# A minibinder and its Gemmata target, side chain by side chain

Our target was the carboxypeptidase regulatory-like domain-containing protein from Gemmata.

Target sequence: MRIWLTMAAVCAALAAAGCGSKRPGEVPVYPVKGRVTFRGEPMPHAVVTFYPLGQPFAQALKCRANADPDGNYRLTTYELNDGAPEGEYGVILYVPPAPPEPHALEVPNPPDRLKGAYLDPAKSKLRYTVRPEPNTINIDLP

Starting minibinder: DEEEQDELEFKARRILRKYLKKRGKKVKEIYLAQFYRLDDKKLEFLFIVKFKDGKIYPYFVPVDKQ

Predicted structure:
């Protein structure tokens, strides 16, 4: 029995006018997800920044995430949750006691729950590899 | 809206530099680590500041689009 693939293939292929998803010069990215824990406890709201090794931190393309209430994160480089380029990375972490209040109009300086141990890229010992495939990278802090 | 983000980032850096100057801090570098859209009128920027004495700290700076 032949299966007739009656596509609703006449779905109007409306080209989105906003073609700003990628720019010339952007490099391929690969999904990166994981969980942040400290001594086995999830780190909710951890602010995660991956930076490529072998170049100055200030000029490096950063890949960023905010961990959810369970400490889970997904990296963003160009578009939400798109991942990171392949390569070797250091990581800096900031773990606030709670998300900042939306009403704060002053510059807040909430204490880091990790007491600054992972804020300096020159001192962070976190090292991970992003491969050209979907990645799971758990950040387990001692 | 990249132009709007760049203008608000510049405003946020000015706010942060003023705040740090008031505290007597000498800044070496200010790096943008992340930004957040709080609502349709407000962004919040997370900067990492490296001071001339070698210390490094994160700072959140909320700014209005208006």
């Amino acid at each position: 029995m032949r299966i007739w693939l009656t596509m609703a293939a006449v779905c109007a292929a409306l080209a989105a006018a906003g073609c700003g998803s990628k720019r010339p010069g952007e490099v391929p990215v690969y999904p990166v997800k994981g969980r942040v824990t400290f001594r086995g406890e999830p780190m909710p709201h951890a602010v995660v920044t991956f930076y490529p090794l072998g170049q100055p931190f200030a000029q490096a393309l950063k890949c960023r995430a905010n961990a959810d209430p369970d400490g889970n994160y997904r990296l963003t480089t160009y578009e939400l949750n798109d991942g990171a380029p392949e390569g070797e990375y250091g990581v800096i972490l900031y773990v606030p006691p709670a998300p900042p209040e939306p009403h704060a109009l002053e510059v807040p300086n909430p204490p880091d729950r990790l007491k600054g141990a992972y804020l300096d890229p020159a001192k962070s010992k976190l090292r991970y590899t992003v491969r050209p495939e979907p990645n799971t990278i758990n950040i387990d802090l001692p | 809206d990249e132009e709007e983000q760049d203008e608000l980032e510049f405003k946020a850096r000015r706010i942060l530099r003023k705040y740090l100057k008031k505290r007597g801090k000498k800044v070496k570098e200010i790096y943008l680590a992340q930004f957040y859209r709080l609502d349709d009128k407000k962004l919040e920027f997370l900067f990492i500041v490296k001071f001339k004495d070698g210390k490094i700290y994160p700072y959140f700076v909320p700014v209005d689009k208006q």

Every structure here was predicted, and every verdict on binding was computed from those structures rather than measured.

## The first strand and its partners

The first candidate carried A33M, on the binder's first strand. With this replacement, binding was predicted to be far better. Ala33 had offered only a backbone hydrogen bond to the target's Arg64. Met33 bonded through its backbone to the target's Thr49 instead, and settled against Val47, Thr49, Ile92, Leu93 and Tyr94. Its long, flexible side chain probably filled a largely nonpolar patch beyond alanine's reach. This design became the reference, the one to beat.

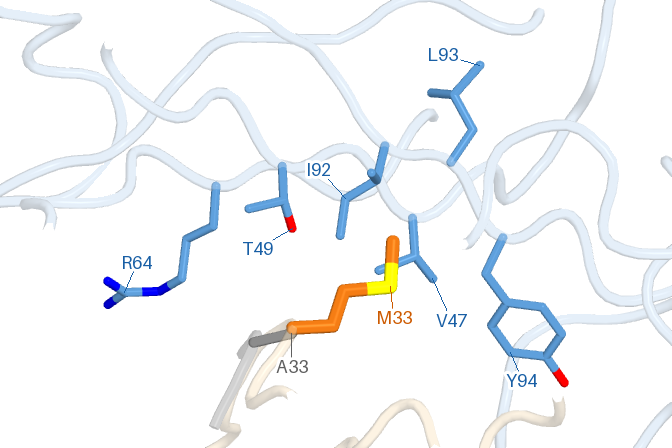
A33M, with the old side chain in gray, the new in orange, and target residues Val47, Thr49, Arg64, Ile92, Leu93 and Tyr94 in blue. Each close-up shows one of several predicted models, with close polar atoms joined by dashes; only those that persist from model to model count as bonds in the text.

Against the target, M33G together with F60L, on the third strand, made for a far worse predicted binder. No reliable bound arrangement emerged, so we had no new contacts to inspect. In the reference, Phe60 lay against the target's Tyr94, Pro100, His103 and Pro110. Stripping away the methionine was a plausible cause, especially as glycine also tends to destabilize strands, but the two changes came together.

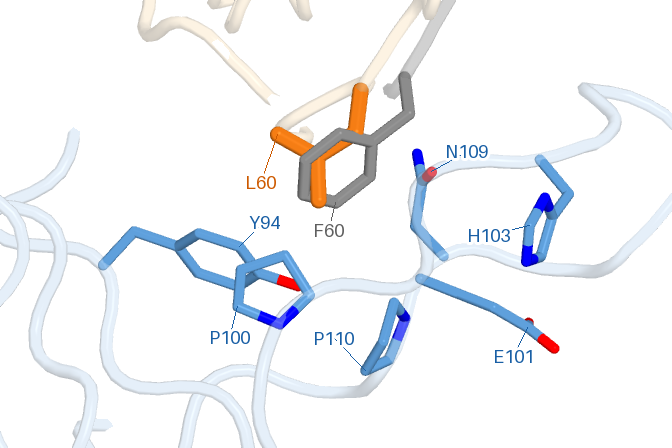
F60L, with target residues including Tyr94, Pro100, His103 and Pro110.

For Q34I versus the reference, the predicted advantage went to the reference. Gln34 had rested on the target's Val47 and Arg64 while hydrogen bonding to Asn66 and the backbone of Ala65. Isoleucine kept the packing, but its side chain could form neither bond. Binder residues 32 and 33 gained backbone bonds to the target's Arg64, apparently too little compensation.

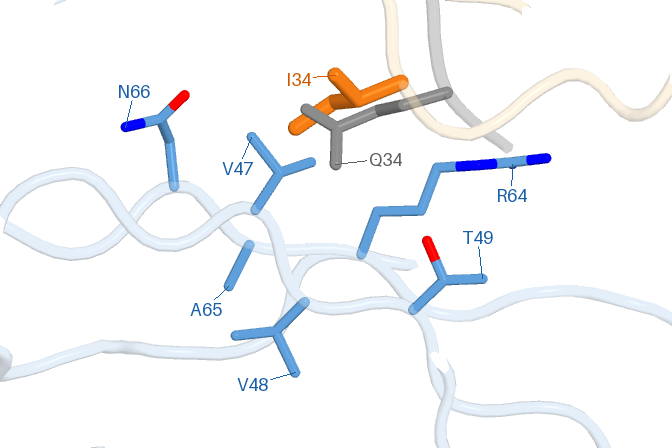
Q34I beside the target's Val47, Arg64, Ala65 and Asn66.

Next came L16M with Q34L, and computed affinity worsened sharply. On the binder's helix, Leu16 had only grazed the target's Leu105, and methionine found no lasting contact. Leu34 behaved much like isoleucine, lying against the target's Val47 and Arg64 without glutamine's hydrogen bonds. That again suggested a need for a polar tip here, although the helix replacement may have contributed.

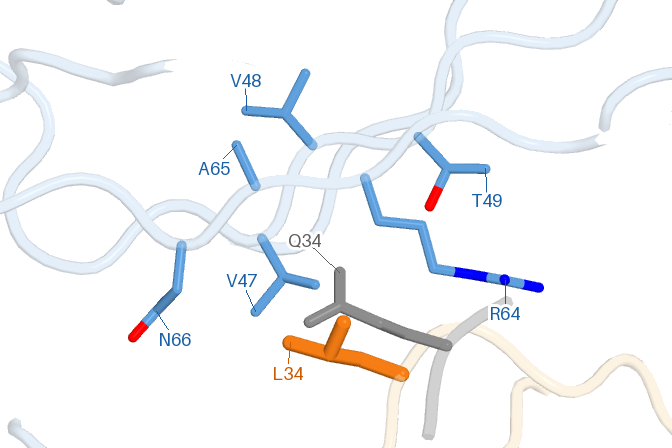
Q34L near the target's Val47, Arg64, Ala65 and Asn66.

## The helix and the face of the sheet

When Y19R and L46K were made, binding was expected to be far poorer. The helix's Tyr19 had leaned on the target's Leu105 and Glu106 and hydrogen bonded to the Leu105 backbone. Arginine merely brushed Glu106, despite their opposite charges. On the second strand, Leu46 had covered the target's Val47 and Tyr94, whereas lysine hardly reached Val47 and Asn66. Both sites had traded packing for a charge with no firm partner, and either could have been costly.

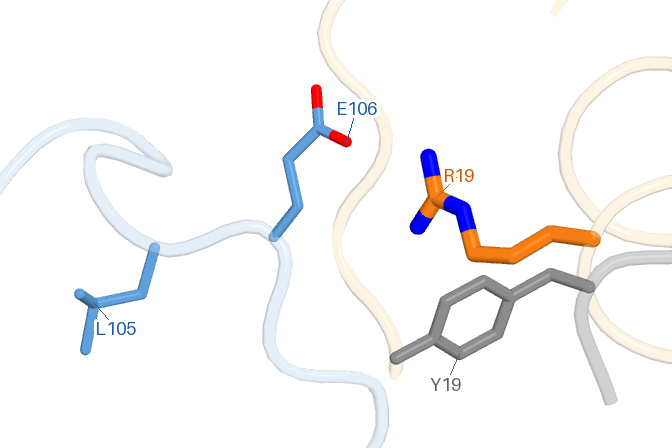
Y19R with the target's Leu105 and Glu106.

Back on the first strand, F35L with Y36E made for a worse binder in the prediction. Phe35 had lain against the target's Arg64, and Tyr36 had both packed and hydrogen bonded with Asn66. Their successors only skimmed those partners, perhaps because they lacked the reach and flat surface of the rings.

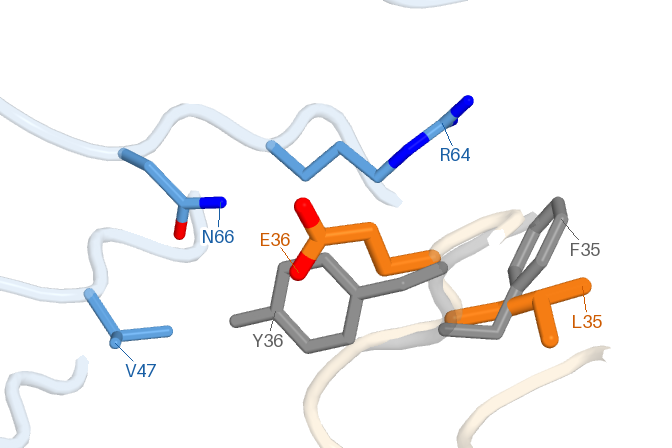
F35L and Y36E with the target's Val47, Arg64 and Asn66.

Setting L46E alone against the reference gave the reference a large computed advantage. Where leucine had met the target's Val47 and Tyr94, this candidate could not be placed with any confidence. Burying a carboxylate means stripping away its water, and such a nonpolar surface presumably offered little in return.

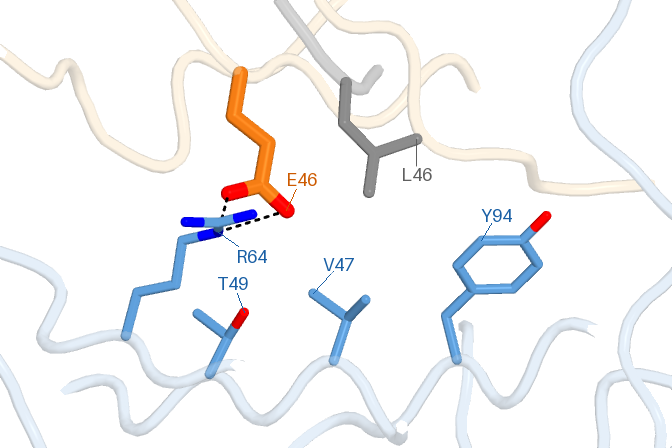
L46E with the target's Val47, Thr49, Arg64 and Tyr94.

The next candidate paired Q34E with P58F, and predicted affinity fell steeply. Again there was no trustworthy complex. Glutamate lacks the hydrogen bond donor of glutamine's amide. Phenylalanine is much bulkier than Pro58, which had sat on the target's Tyr94 and made a backbone bond to Asn109. Either change might have spoiled the fit.

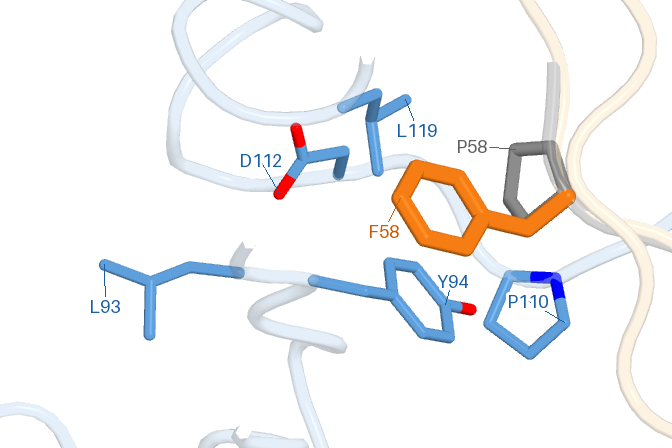
P58F laid onto the earlier design's pose, with the target's Leu93, Tyr94, Pro110, Asp112 and Leu119.

## The sheet and the target's proline-rich loop

With Y59W, on the third strand, binding was predicted to be comparable. Tyr59 had been in faint contact with the target's Leu105 and Asn109. Tryptophan pressed more closely on Asn109, and the binder's Phe60 gained a backbone bond to that residue. The added contacts brought no clear benefit, so the reference kept its tyrosine.

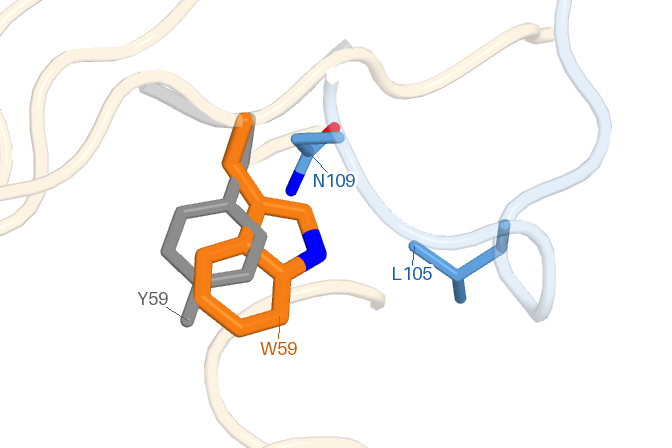
Y59W beside the target's Leu105 and Asn109.

Against the target, F35Y with F60L made for a better modelled binder. Tyr35 gave up phenylalanine's contact with the target's Arg64. Leu60 let go of the target's Tyr94, Pro100 and His103, kept Pro110, and nestled against Pro108, with a hydrogen bond joining the two backbones. Perhaps the smaller side chain let the strand approach the loop, though neither replacement was tested alone. Both joined Met33 in the new reference. Leucine's acceptance here also pointed toward glycine as the trouble in the earlier pair.

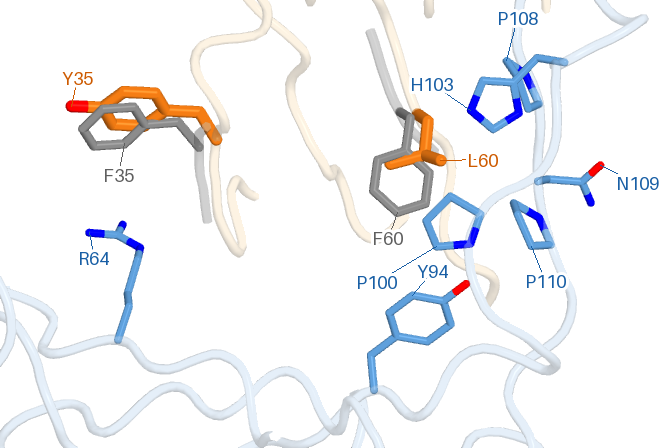
F60L and F35Y, with target residues including Arg64, Tyr94, Pro108 and Pro110.

Between Y19F with Q34F and this reference, the prediction favored the reference. Residue 19 moved from the target's Val107 to Leu105 and Glu106. Gln34, in this model, only rested on the target's Arg64, while Phe34 spread across Val47, Arg64, Ala65 and Asn66. Other contacts appeared along the target's loop, but the binder's Tyr36 lost Asn66, and Leu60 lost its backbone bond to Pro108. Those losses may have outweighed the extra packing.

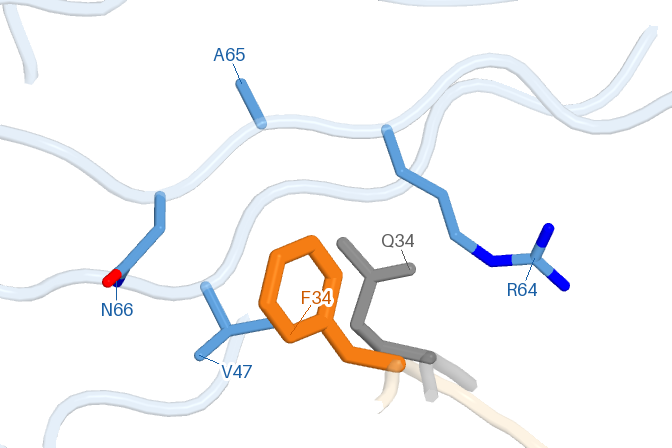
Q34F with the target's Val47, Arg64, Ala65 and Asn66.

## Across the second and third strands

Then came L46W with P58Y, and expected affinity worsened greatly. The binder's Leu46 and Pro58 had both touched the target's Tyr94. With two large aromatics in their place, no dependable binding arrangement was found. Crowding was a reasonable guess, but we could not confirm it.

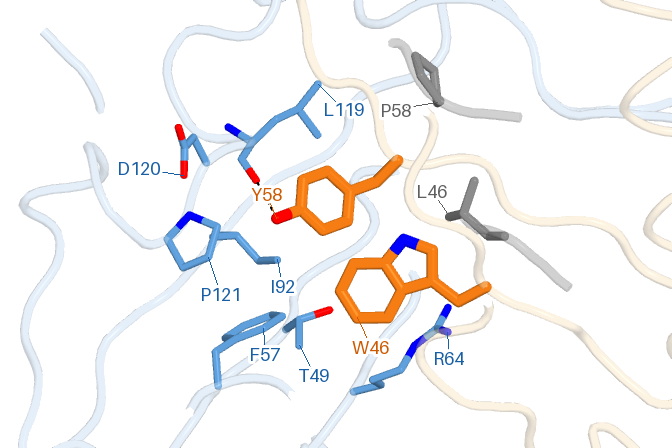
L46W and P58Y, with target residues including Thr49, Arg64, Ile92 and Leu119.

Once I56F and Y59A were made, both on the third strand, binding was predicted to be much poorer. Phe56 kept isoleucine's target partners, Leu119 and Asp120, but Ala59 lost tyrosine's hold on Val107 and Asn109. The binder shifted, losing both its Lys50 salt bridge to the target's Asp120 and its Leu60 backbone bond to Pro108. Added bulk at one site or lost support at the other could have moved it.

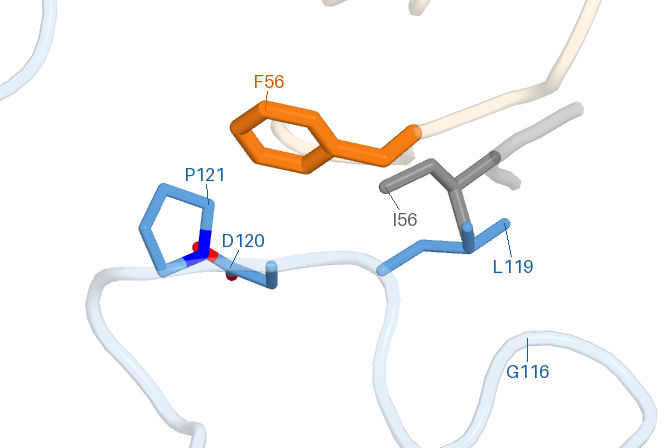
I56F with the target's Gly116, Leu119, Asp120 and Pro121.

Y31H with P62Y made for a far worse binder in the calculation. On the first strand, Tyr31 had touched the target's Phe57 and Pro121 and hydrogen bonded to the Leu119 backbone, while the shorter histidine met only Ala58. On the third strand, Pro62 had just grazed the target's Glu106, and tyrosine reached Pro100 and Pro108. That gain seemingly could not offset losing Tyr31's contacts, proline's rigidity, or both.

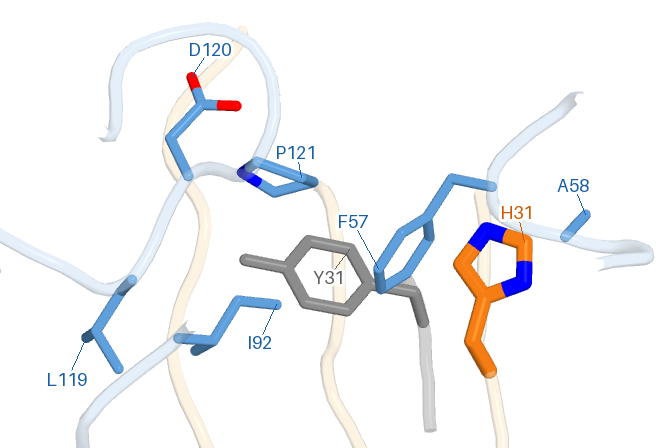
Y31H, with target residues including Phe57, Ala58, Leu119 and Pro121.

L43F versus the reference came out as a predicted tie. Leu43, on the second strand, had no consistent partner. Phenylalanine found the target's Leu5, outside the main site, while the binder's Leu60 slipped off the target's Pro110. The exchange seemed to buy nothing and was not kept.

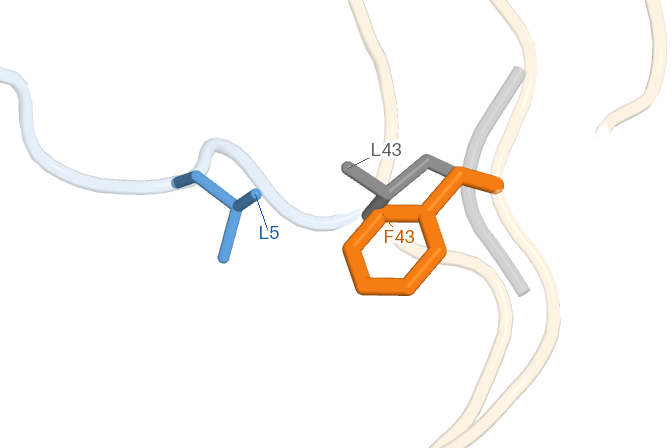
L43F and the target's Leu5, with the old binder laid onto the new pose.

The next candidate combined Y19H with L46V, and computed affinity improved. His19 lay on the target's Val107, as tyrosine had. Val46 kept the target's Tyr94 but released Val47. Meanwhile, the binder's Gln34 gained hydrogen bonds to the target backbone at Val48 and Ala65, and Tyr35 came to rest on Arg64, although Tyr36 lost its bond to Asn66. Valine is compact and suits strands, so it may have let the first strand settle, but histidine's share could not be separated. Both replacements were kept.

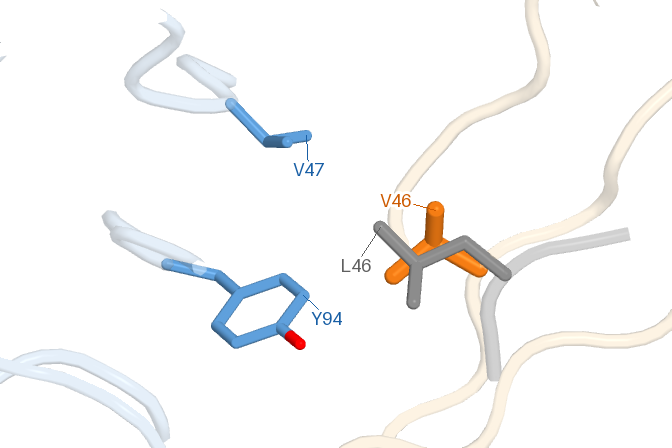
L46V with the target's Val47 and Tyr94.

## The interface as a whole

That candidate was the best overall, carrying Y19H, A33M, F35Y, L46V and F60L. Its interface was modelled with confidence, and it was predicted to bind far better than the starting design.

Its sequence: DEEEQDELEFKARRILRKHLKKRGKKVKEIYLMQYYRLDDKKLEFVFIVKFKDGKIYPYLVPVDKQ

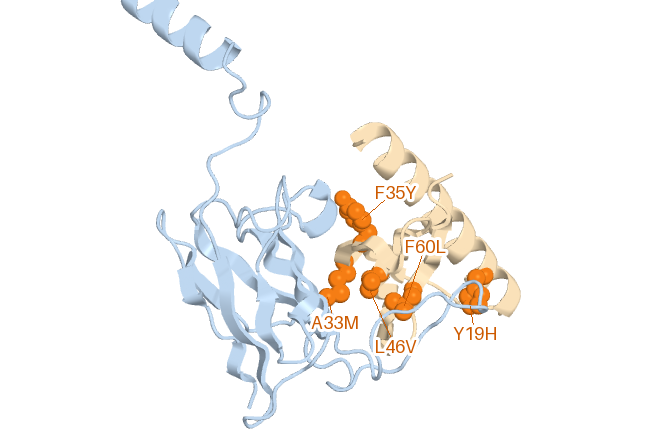
The whole final complex, target in pale blue and binder in pale orange, with side chains that differ from the start as orange spheres.

So what did this target want? Most clearly, the predictions favored a long, nonpolar side chain at binder position 33, where methionine reached the target's Val47, Thr49 and Ile92 through Tyr94. Next door they favored glutamine at 34, probably for its neutral, hydrogen bonding amide.

The remaining preferences rested mostly on paired replacements and were less certain. The predictions favored compact, nonpolar residues at 46 and 58 against the target's Tyr94, and leucine at 60 beside its Pro108. They also favored aromatic rings at 19, 31, 35, 36 and 59. The things to avoid were charge at 46, glycine at 33, a hydrophobic residue at 34 and large aromatics at 46 or 58. Extra contacts alone did not ensure better predicted binding, particularly where existing hydrogen bonds were lost.